# Antibody variants against the effector component of propane 2-monooxygenase

The antibody Fv in this study covered a surface built mostly from β-strands, with adjoining loops and a helical edge, on the effector component of propane 2-monooxygenase. The patch mixed aromatic and aliphatic side chains with glutamines and charged residues. All the structures and binding effects described here were predicted by computation, and none was measured.

Target sequence: MTSVGGLDSTYNFVGIVMARSAEGDAVADALRGKPGVEIIQQPAFWDIRAADKLEIDYDEVSEELGIDVDAYTIQHEMSTHYGRMVTTDDKLILFGDPIEAMNFLNGDT

Starting Fv: VH: EVQLVQSGAEVKKPGASVKVSCKASGYNFNLYGIHWVRQAPGQGLEWIGYILPFAGIATYRRKFQGRVTMTADTSTSTVYMELSSLRSEDTAVYYCARVSDDIEADYYWGQGTLVTVSS VL: DVQVTQSPSSLSASVGDRVTITCRSSQSVQYRDGKNYLSWYLHKPGKAPQLLIYEASNRASGVPDRFSGSGSGTDFTLTISSLQPEDFATYYCQQDYSLPLTFGQGTKVEIK

This is the structural model for those sequences.
């Protein structure tokens, strides 16, 4: 029997699993309707997916929640994720392509 | 048509392991997670955990942590739940379930697998 | 973990009776969106559970009007307005507010 997880070449999309807390709901609401983002409802959690890259803008989540949000706010309510996570001062990014993630980190000006 | 077909009944001794399979059909296997729920004789329903097959990521109820392993085989559209160090209180019908398309609290259920743990 | 407790554990009733089952959660199952993540299921031996009510008060598709749910926060009620022969079963509440998902111990509704 072969498990799928943990193989970069087998990912067709990236994703984040958020508790259905106030913070988790705010993340889902901030992402709802964005091009290429699929939100799959589950009991007690959101499974949020995108092809190749998913960006979560802290200000957009803050607007939904009504308080200031940072990477720690989101990660506290996150069960897990798939894709390479990069956190910055203004957004949390999941990359499917490790080369794109590396270029982002190296090319940031 | 969404279908979940489980492996057949098992009889095990205390201390053994059991591995129950759940073969999915009628949908894109990678888009939906599979929940596992059990019901012991004369008892209510008990959630065991959830697996996201594409990523191979699983979340387990704390009481099963360390004894349960969920895995997926995308080539056969099959999830597995393995429960080790079996005790008599693990005797139950084990169900796999996928959330419906419309209502998160509604499920497509497997037919159930009776696991009997006896001396 | 969020626990849910049903009352009564069993009851006897006749066809046509009004039946009320209560469910209490150990903490609120209401999120900021105002929804209460509490479901009710019907369960008969040899069959998978059937969803009756979701989000405390919404009737699932195909569920007869005699079934209704009410409540908020920690206290919830399933009402069967006029019991029918097919309604003799065990009923479970379930919270789908947080992991682990938890079920009540069940309420067996028996013919008097």
């Amino acid at each position: 029997m072969t498990s799928v997880g943990g193989l970069d070449s087998t990912y067709n999309f990236v994703g984040i699993v958020m508790a259905r807390s106030a913070e988790g709901d705010a993340v889902a609401d901030a992402l709802r309707g964005k091009p290429g983002v699929e939100i799959i409802q589950q009991p007690a959690f959101w499974d949020i997916r995108a092809a190749d890259k998913l960006e979560i803008d802290y200000d957009e989540v803050s607007e939904e929640l009504g308080i200031d949000v940072d990477a720690y706010t989101i990660q506290h309510e996150m069960s897990t994720h798939y894709g390479r996570m990069v956190t910055t001062d203004d957004k949390l990014i999941l990359f499917g392509d490790p080369i794109e993630a590396m270029n982002f980190l190296n090319g940031d000006t | 048509e969404v279908q979940l077909v489980q492996s057949g009944a098992e009889v095990k001794k205390p201390g053994a392991s059991v591995k129950v399979s759940c073969k999915a059909s009628g949908y894109n296997f990678n888009l939906y997670g599979i929940h596992w729920v059990r019901q012991a004789p004369g008892q209510g329903l008990e959630w065991i955990g959830y697996i996201l097959p594409f990523a191979g990521i699983a979340t387990y109820r704390r009481k099963f942590q360390g004894r349960v392993t969920m895995t997926a085989d995308t080539s056969t559209s099959t999830v597995y739940m393995e429960l080790s160090s079996l005790r008599s209180e693990d005797t139950a019908v084990y169900y796999c379930a996928r959330v419906s398309d419309d209502i998160e609290a509604d499920y497509y259920w497997g037919q159930g697998t009776l696991v009997t743990v006896s001396s | 973990d969020v626990q849910v407790t049903q009352s009564p554990s069993s009851l006897s009733a006749s066809v046509g009776d009004r039946v009320t089952i209560t469910c209490r959660s150990s903490q609120s199952v209401q999120y900021r969106d105002g929804k209460n993540y509490l479901s009710w299921y019907l369960h008969k031996p040899g069959k998978a559970p059937q969803l009756l009510i979701y989000e405390a008060s919404n009737r699932a598709s195909g569920v007869p009007d005699r079934f209704s749910g009410s409540g908020s926060g920690t206290d919830f009620t399933l009402t069967i307005s006029s019991l029918q022969p097919e309604d003799f079963a065990t009923y479970y509440c379930q919270q789908d507010y947080s992991l682990p998902l938890t079920f009540g111990q069940g309420t067996k509704v028996e013919i008097k």

Binder residues carry the prefix H: for the heavy chain or L: for the light chain, and target residues have no prefix. Numbering runs sequentially along each chain and follows no antibody scheme.

In the starting model, CDR-H1 lay against Ile40 and Arg49, while CDR-H2 met the rings of Phe13, Phe45 and Tyr82. CDR-H3 and CDR-L3 shared the stretch from Gln41 to Phe45, and CDR-L1 covered Arg20 and its neighbours. Each design was made from, and compared with, the best one so far, called the reference. The starting Fv was the first reference.

Design 1. The replacements H:E104H, H:Y107W, L:R32W and L:S98T together scored level with the reference. In CDR-H3, histidine gave up the salt bridge from H:Glu104 to Arg20, while H:Trp107 rested on Pro43 as the tyrosine had. In CDR-L1, L:Trp32 traded the arginine's contacts with Leu65 for packing against Ser21 and Asp25 and a hydrogen bond to Asp25. L:Thr98, like the serine, only grazed Ala44. The lost and gained contacts may have cancelled, and the replacements were not kept.

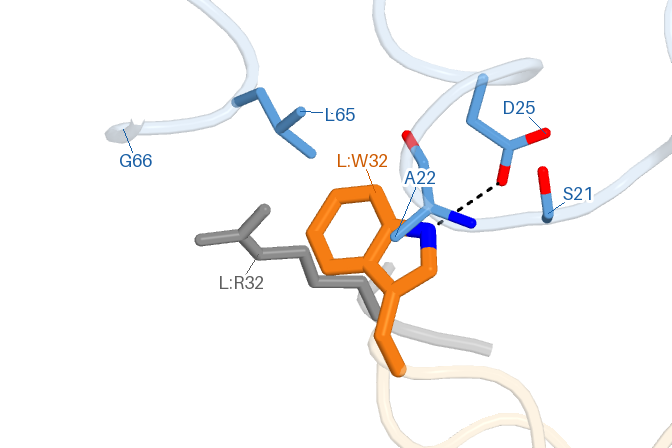
L:R32W beside Ser21, Ala22, Asp25 and Leu65, with the old side chain in gray, the new one in orange and the target residues in blue. Only one of the repeated predictions is pictured each time, with dashes for its possible hydrogen bonds; some don't hold up in repeat predictions, and the text doesn't count them.

Design 2. Combining H:F54M, H:A55M, H:G56S and H:E104Q gave a predicted loss. In the reference, H:Phe54 of CDR-H2 lay against Phe13 and Tyr82, and H:Ala55 also touched Tyr82. The variant could not be placed reliably on the target, so its contacts were unknown. Removing a ring from an aromatic cluster could have been costly, as could neutralizing the charge that paired with Arg20.

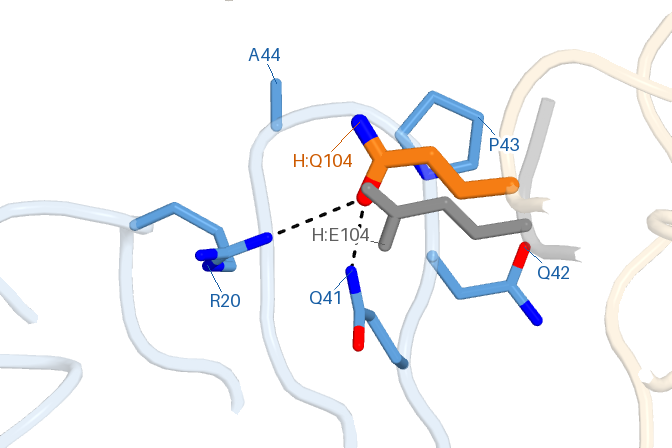
H:E104Q with Arg20 and the target segment from Gln41 to Ala44.

Design 3. With H:V99T, L:D33N, L:Y37D and L:D96R, the prediction was essentially unchanged. H:Thr99 in CDR-H3 gained packing against Pro43, and L:Asn33 removed a negative charge that had sat near Asp25. On the other hand, the short L:Asp37 lost the tyrosine's hold on Arg20, and L:Arg96 in CDR-L3 lacked the backbone hydrogen bond to Ala44. The binder also shifted on the target, which made these effects hard to separate. The reference stayed.

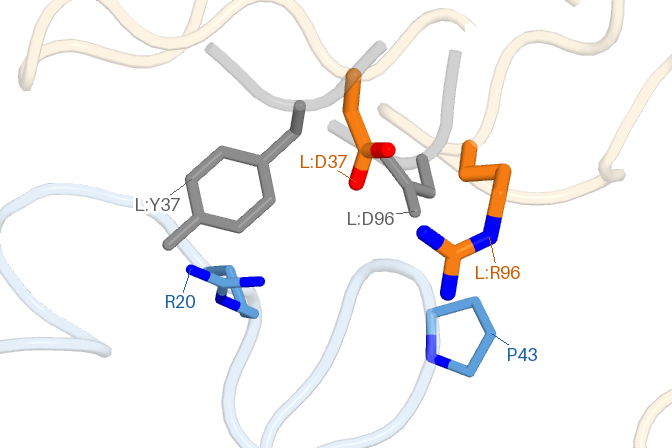
L:D96R and L:Y37D shown with Arg20 and Pro43.

Design 4. The set H:L31K, H:H35L, H:Y107L and L:R32H scored neither clearly above nor clearly below the reference. The original residues had contacted Arg49, Gln42, Pro43 and the helical pair Ala22 and Leu65, respectively. No dependable model of the new complex emerged, so contacts could not explain the tie, and the set was not adopted.

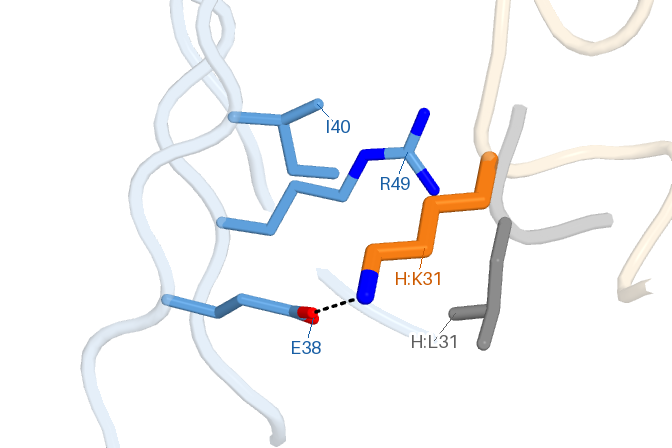
H:L31K shown with Glu38, Ile40 and Arg49.

Design 5. H:L31K, H:G33A, H:D106L and L:Y97R produced a large predicted gain. H:Lys31 in CDR-H1 kept the backbone hydrogen bond to Arg49 and added a salt bridge with Glu38 and packing against Ile40. Lysine suits such a site because its hydrocarbon stem can lie on a nonpolar residue while its tip reaches an acid. Nearby, H:Ala33 lightly brushed Gln42 and Phe45. In CDR-H3, H:Leu106 settled against Pro43, where the aspartate had made no lasting contact, and in CDR-L3, L:Arg97 bonded to the backbone of Arg20. The binder shifted, bringing L:Tyr31 onto Asp25 and ending the close approach of L:Asp33 to that acid. No single replacement could be credited, particularly as H:L31K had also been part of the tie in design 4. All four were carried forward in the new reference.

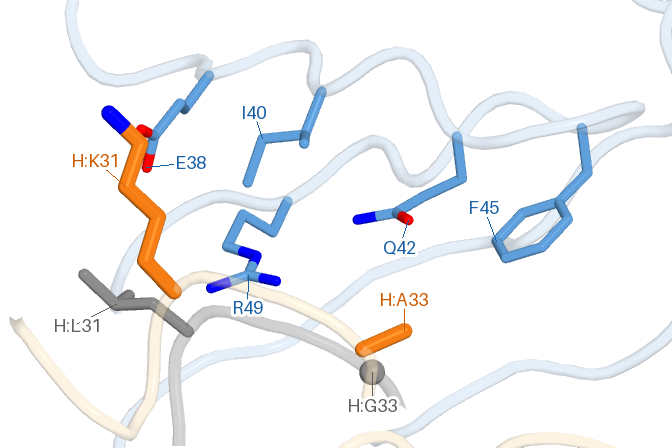
H:L31K and H:G33A with Glu38, Ile40, Gln42, Phe45 and Arg49.

Design 6. H:Y32F, H:A33G, H:Y50P and L:Y31K scored far below the reference. H:Tyr32 had packed against Ile40, H:Tyr50 against Phe45, and L:Tyr31 against Arg20, Ser21 and Asp25. The variant's placement was too uncertain to show what became of these contacts. Proline lacks a backbone NH and may have disturbed the strand at the start of CDR-H2, but the other replacements could also have contributed.

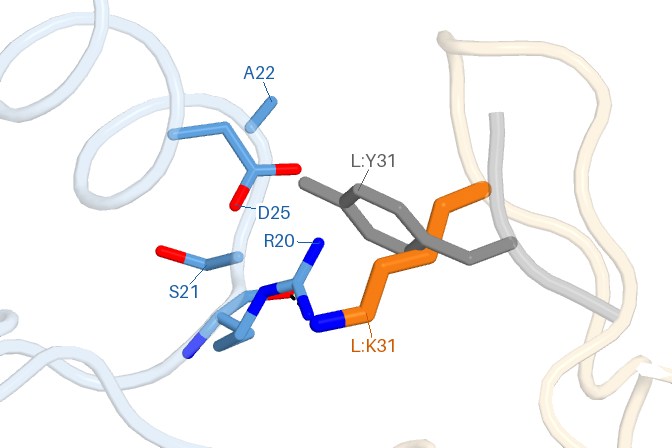
L:Y31K shown with Arg20, Ser21, Ala22 and Asp25.

Design 7. On its own, H:E104P scored above the reference. After the shift in design 5, H:Glu104 no longer paired with Arg20 and simply leaned on Gln41. Proline preserved that contact, while H:His35 regained a hydrogen bond to Gln42 that the reference lacked and H:Val99 packed against the same glutamine. Because proline restricts the backbone, it may have held CDR-H3 in a better-fitting shape while removing an unpaired charge. This design became the reference.

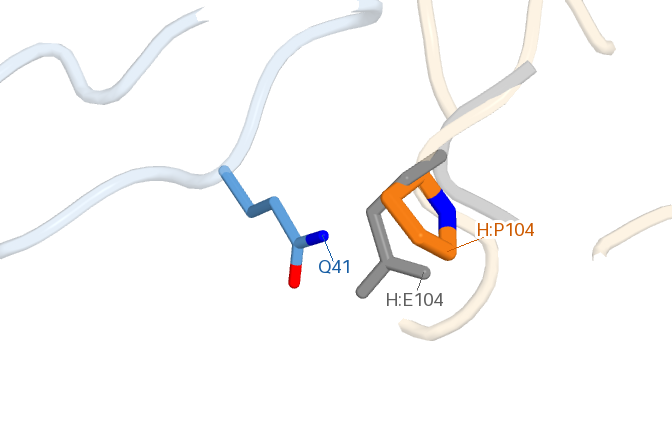
H:E104P next to Gln41.

Design 8. The single replacement H:Y50L led to a large predicted loss. Leucine still touched Phe45, but the hydrogen bond from H:His35 to Gln42 disappeared, as did the packing of H:Leu52 against Tyr82. The broad, flat tyrosine probably supported the surrounding interface in a way that a shorter, branched side chain could not. A residue can keep its own partner and still unsettle its neighbours.

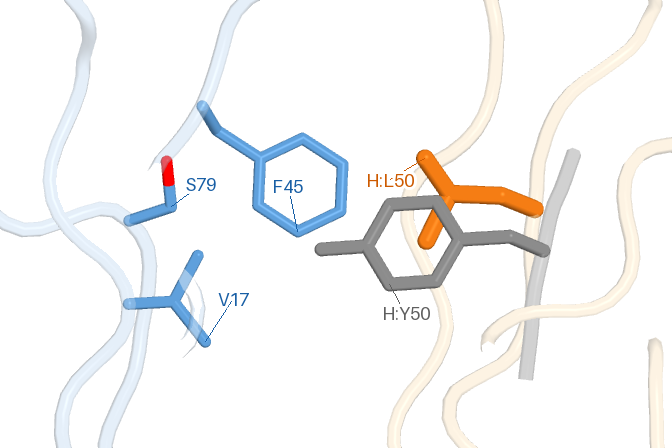
H:Y50L with Val17, Phe45 and Ser79.

Design 9. L:Y37F made little difference to the prediction. The ring in CDR-L1 still lay against Arg20, but without a hydroxyl it could not form the hydrogen bond. Arg20 also lost its packing with L:Tyr31 and a salt bridge that L:Asp33 made in the reference. These contacts apparently added little net benefit, perhaps because water can satisfy an arginine's polar groups nearly as well. The tyrosine was retained.

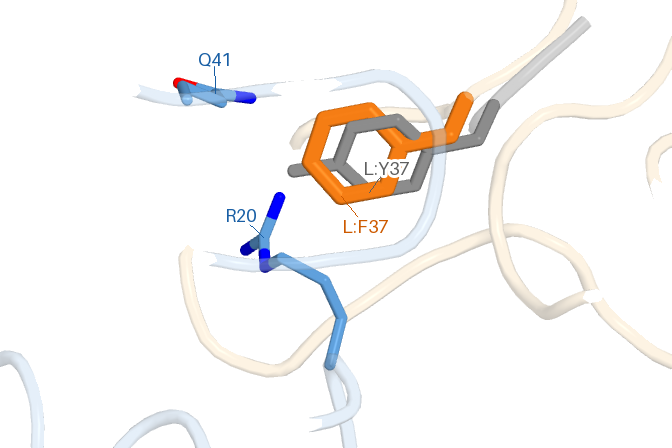
L:Y37F beside Arg20 and Gln41.

Design 10. L:Y31L brought a predicted gain. By this stage, the contacts of L:Tyr31 in CDR-L1 had narrowed to packing against Arg20, and leucine did the same job. The contacts therefore did not explain the improvement, although a smaller nonpolar side chain may have fitted more easily along the arginine's stem. The replacement entered the reference.

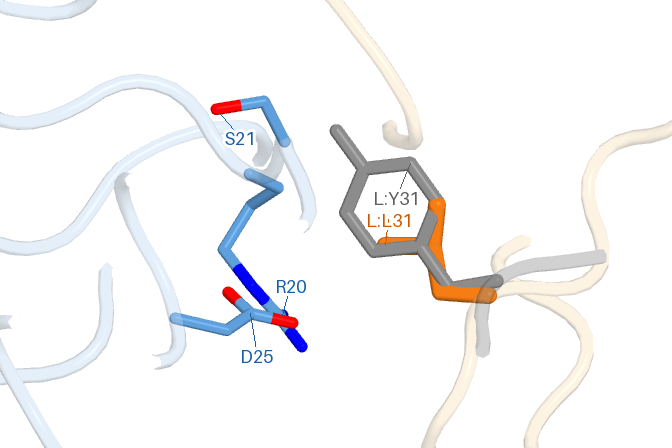
L:Y31L with Arg20, Ser21 and Asp25.

Design 11. Together, H:A55I, H:A105M, H:L106Y and L:D96F scored below the reference. H:Ile55 and L:Phe96 kept the contacts of the residues they replaced. In CDR-H3, H:Met105 gained packing against Pro43, while H:Tyr106 largely lost it. Gln42 was left without its contacts to H:Ala33 and H:His35, and H:Leu52 came away from Asp47. All four side chains had grown, so their combined bulk may have kept the binder from seating closely.

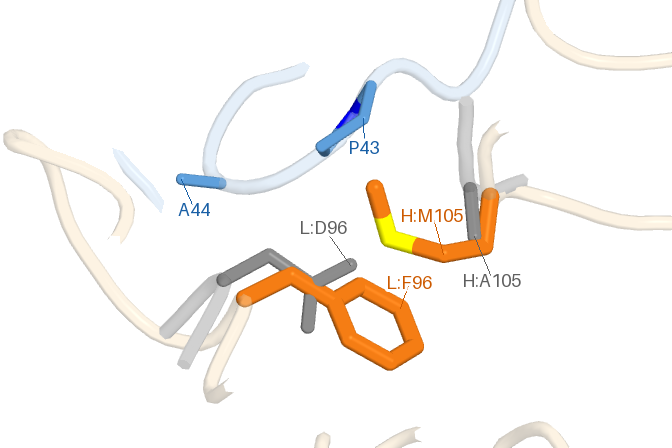
L:D96F and H:A105M beside Pro43 and Ala44.

Design 12. The variant carrying L:S98E scored on a par with the reference. Serine and glutamate alike made only glancing contact with Ala44, as threonine had in design 1. This CDR-L3 position seemed too peripheral for an added charge to matter, and the serine stayed.

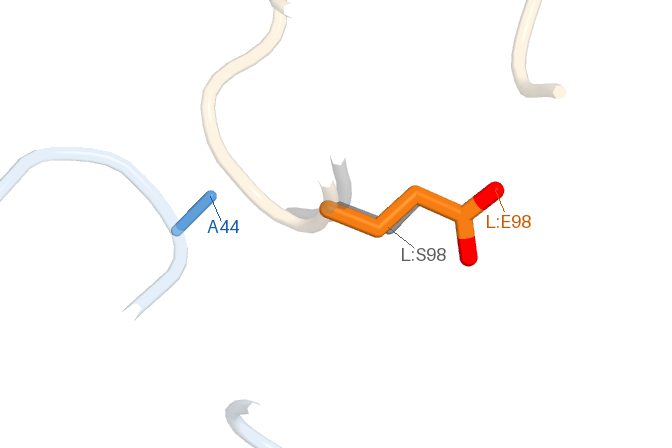
L:S98E next to Ala44.

Design 13. H:Y50R resulted in a predicted loss. Arginine maintained the contact with Phe45, and new contacts appeared from H:Leu52 to Phe45 and from L:Arg32 to the backbone of Glu64. However, H:Ala33 and H:His35 again lost hold of Gln42, and H:Leu52 left Asp47. The setback was smaller than with leucine in design 8, possibly because arginine's flat end group partly imitates a ring, but neither residue matched tyrosine.

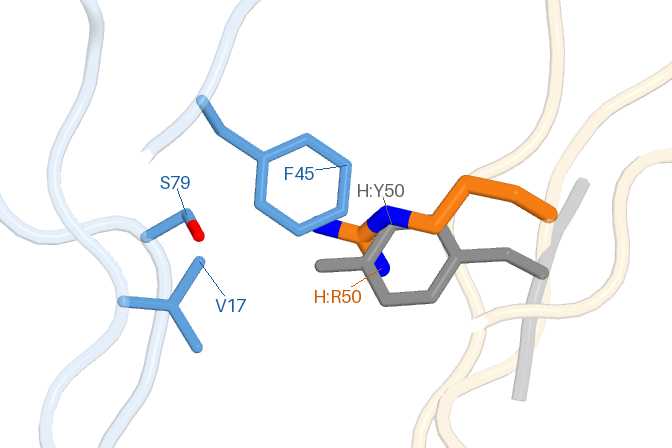
H:Y50R with Val17, Phe45 and Ser79.

Design 14. H:A105D left the prediction about where it was. Both side chains only skimmed Pro43, and no other contacts changed. Burying an unpaired acid is usually costly, so the tie suggested that this CDR-H3 position remained open to solvent. The alanine was kept.

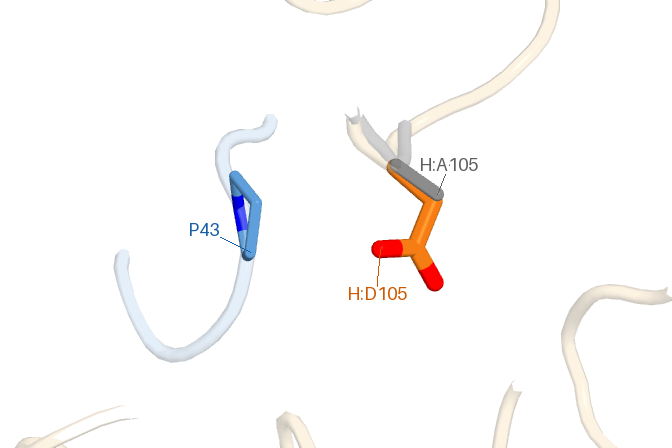
H:A105D next to Pro43.

Design 15. With L:L101F, the design scored far below the reference. The leucine in CDR-L3 had packed against Pro43, and phenylalanine reached both Pro43 and Ala44. The cost appeared in the heavy chain, where H:His35 lost its contacts with Gln42 and Pro43, and H:Ala33 parted from Gln42. The larger ring probably acted as a wedge where the two chains closed around this target loop.

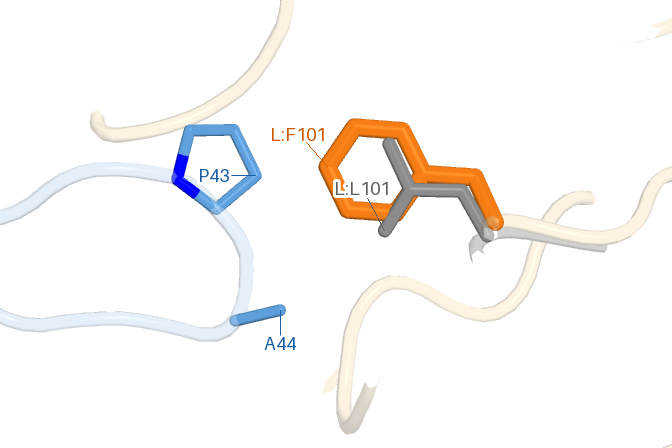
L:L101F beside Pro43 and Ala44.

Design 16. The combination of H:V99E, L:L31R, L:Y37S and L:R97Y gave a large predicted loss. H:Glu99 exchanged valine's packing against Gln42 and Pro43 for a hydrogen bond to Gln42, while H:His35 lost its own bond to that residue. In CDR-L1, L:Arg31 bonded to the backbone of Arg20 but brought two positive charges together. L:Ser37 fell short of the target, and the salt bridge from L:Asp33 to Arg20 broke. L:Tyr97 hardly met the target. Charge in a packed site and repulsion at Arg20 were both plausible causes, though neither was tested alone.

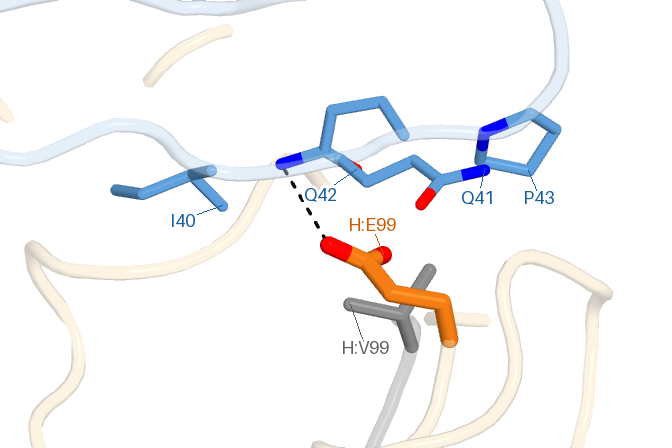
H:V99E with Ile40, Gln41, Gln42 and Pro43.

Design 17. H:A33L, H:Y50I, H:I57W and L:L31I together scored far below the reference. Each new side chain found a partner: H:Leu33 met Gln42 and Phe45, H:Ile50 met Phe45, and L:Ile31 met Arg20. H:Trp57 lay on Ser79 and Thr80, whereas the isoleucine had covered Thr80 and Tyr82. Meanwhile, H:Leu52 lost Asp47 and H:Leu106 lost Pro43. Removing H:Tyr50 was a likely contributor, given designs 8 and 13, and the extra bulk of H:Leu33 and H:Trp57 may have added to the loss.

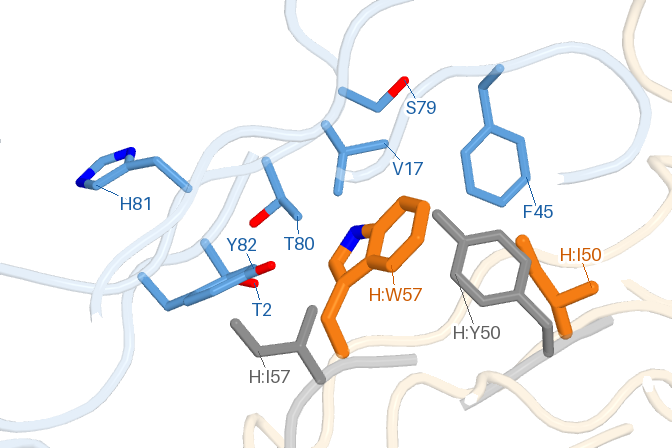
H:I57W and H:Y50I with Phe45, Ser79, Thr80 and Tyr82 among the target residues.

The best design overall was design 10, which scored far above the starting Fv and had a confidently predicted interface. It carried H:L31K, H:G33A, H:E104P, H:D106L, L:Y31L and L:Y97R.

Final Fv: VH: EVQLVQSGAEVKKPGASVKVSCKASGYNFNKYAIHWVRQAPGQGLEWIGYILPFAGIATYRRKFQGRVTMTADTSTSTVYMELSSLRSEDTAVYYCARVSDDIPALYYWGQGTLVTVSS VL: DVQVTQSPSSLSASVGDRVTITCRSSQSVQLRDGKNYLSWYLHKPGKAPQLLIYEASNRASGVPDRFSGSGSGTDFTLTISSLQPEDFATYYCQQDRSLPLTFGQGTKVEIK

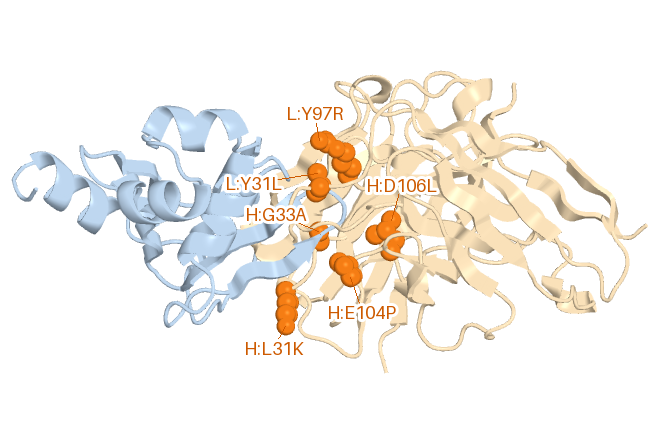
The whole final complex, with the target in pale blue, the binder in pale orange and the side chains that differ from the start as orange spheres.

The predictions favored a binder that fitted closely around the target segment from Gln41 to Phe45. Medium-sized aliphatic side chains at H:Val99, H:Leu106 and L:Leu101 surrounded Pro43, the small H:Ala33 sat against Gln42, and the aromatic H:Tyr50 met Phe45. Beside Gln41, H:Pro104 was preferred to a glutamate that had lost its salt bridge. The hydrogen bond from H:His35 to Gln42 vanished in several predicted losses and looked like a useful sign of good seating, although design 5 gained without it.

Around this centre, the favored design placed the long, positive H:Lys31 against Glu38 and Ile40. Like H:Ala33 and H:Leu106, it earned its gain only as part of a group. H:Phe54, H:Ala55 and H:Ile57 gave Tyr82 a nonpolar cover, and L:Leu31 was preferred to tyrosine against Arg20. The hydroxyl of L:Tyr37 was dispensable, and acids in place of L:Ser98 or H:Ala105 were tolerated without benefit.

The predictions argued most directly against replacing H:Tyr50 or enlarging L:Leu101 to an aromatic ring. Combined replacements also cautioned against crowding Gln42 and Pro43, putting a charge in place of H:Val99, and setting a positive side chain at L:Leu31, next to Arg20. An added contact was of little predicted value when it came at the expense of the fit around the central loop.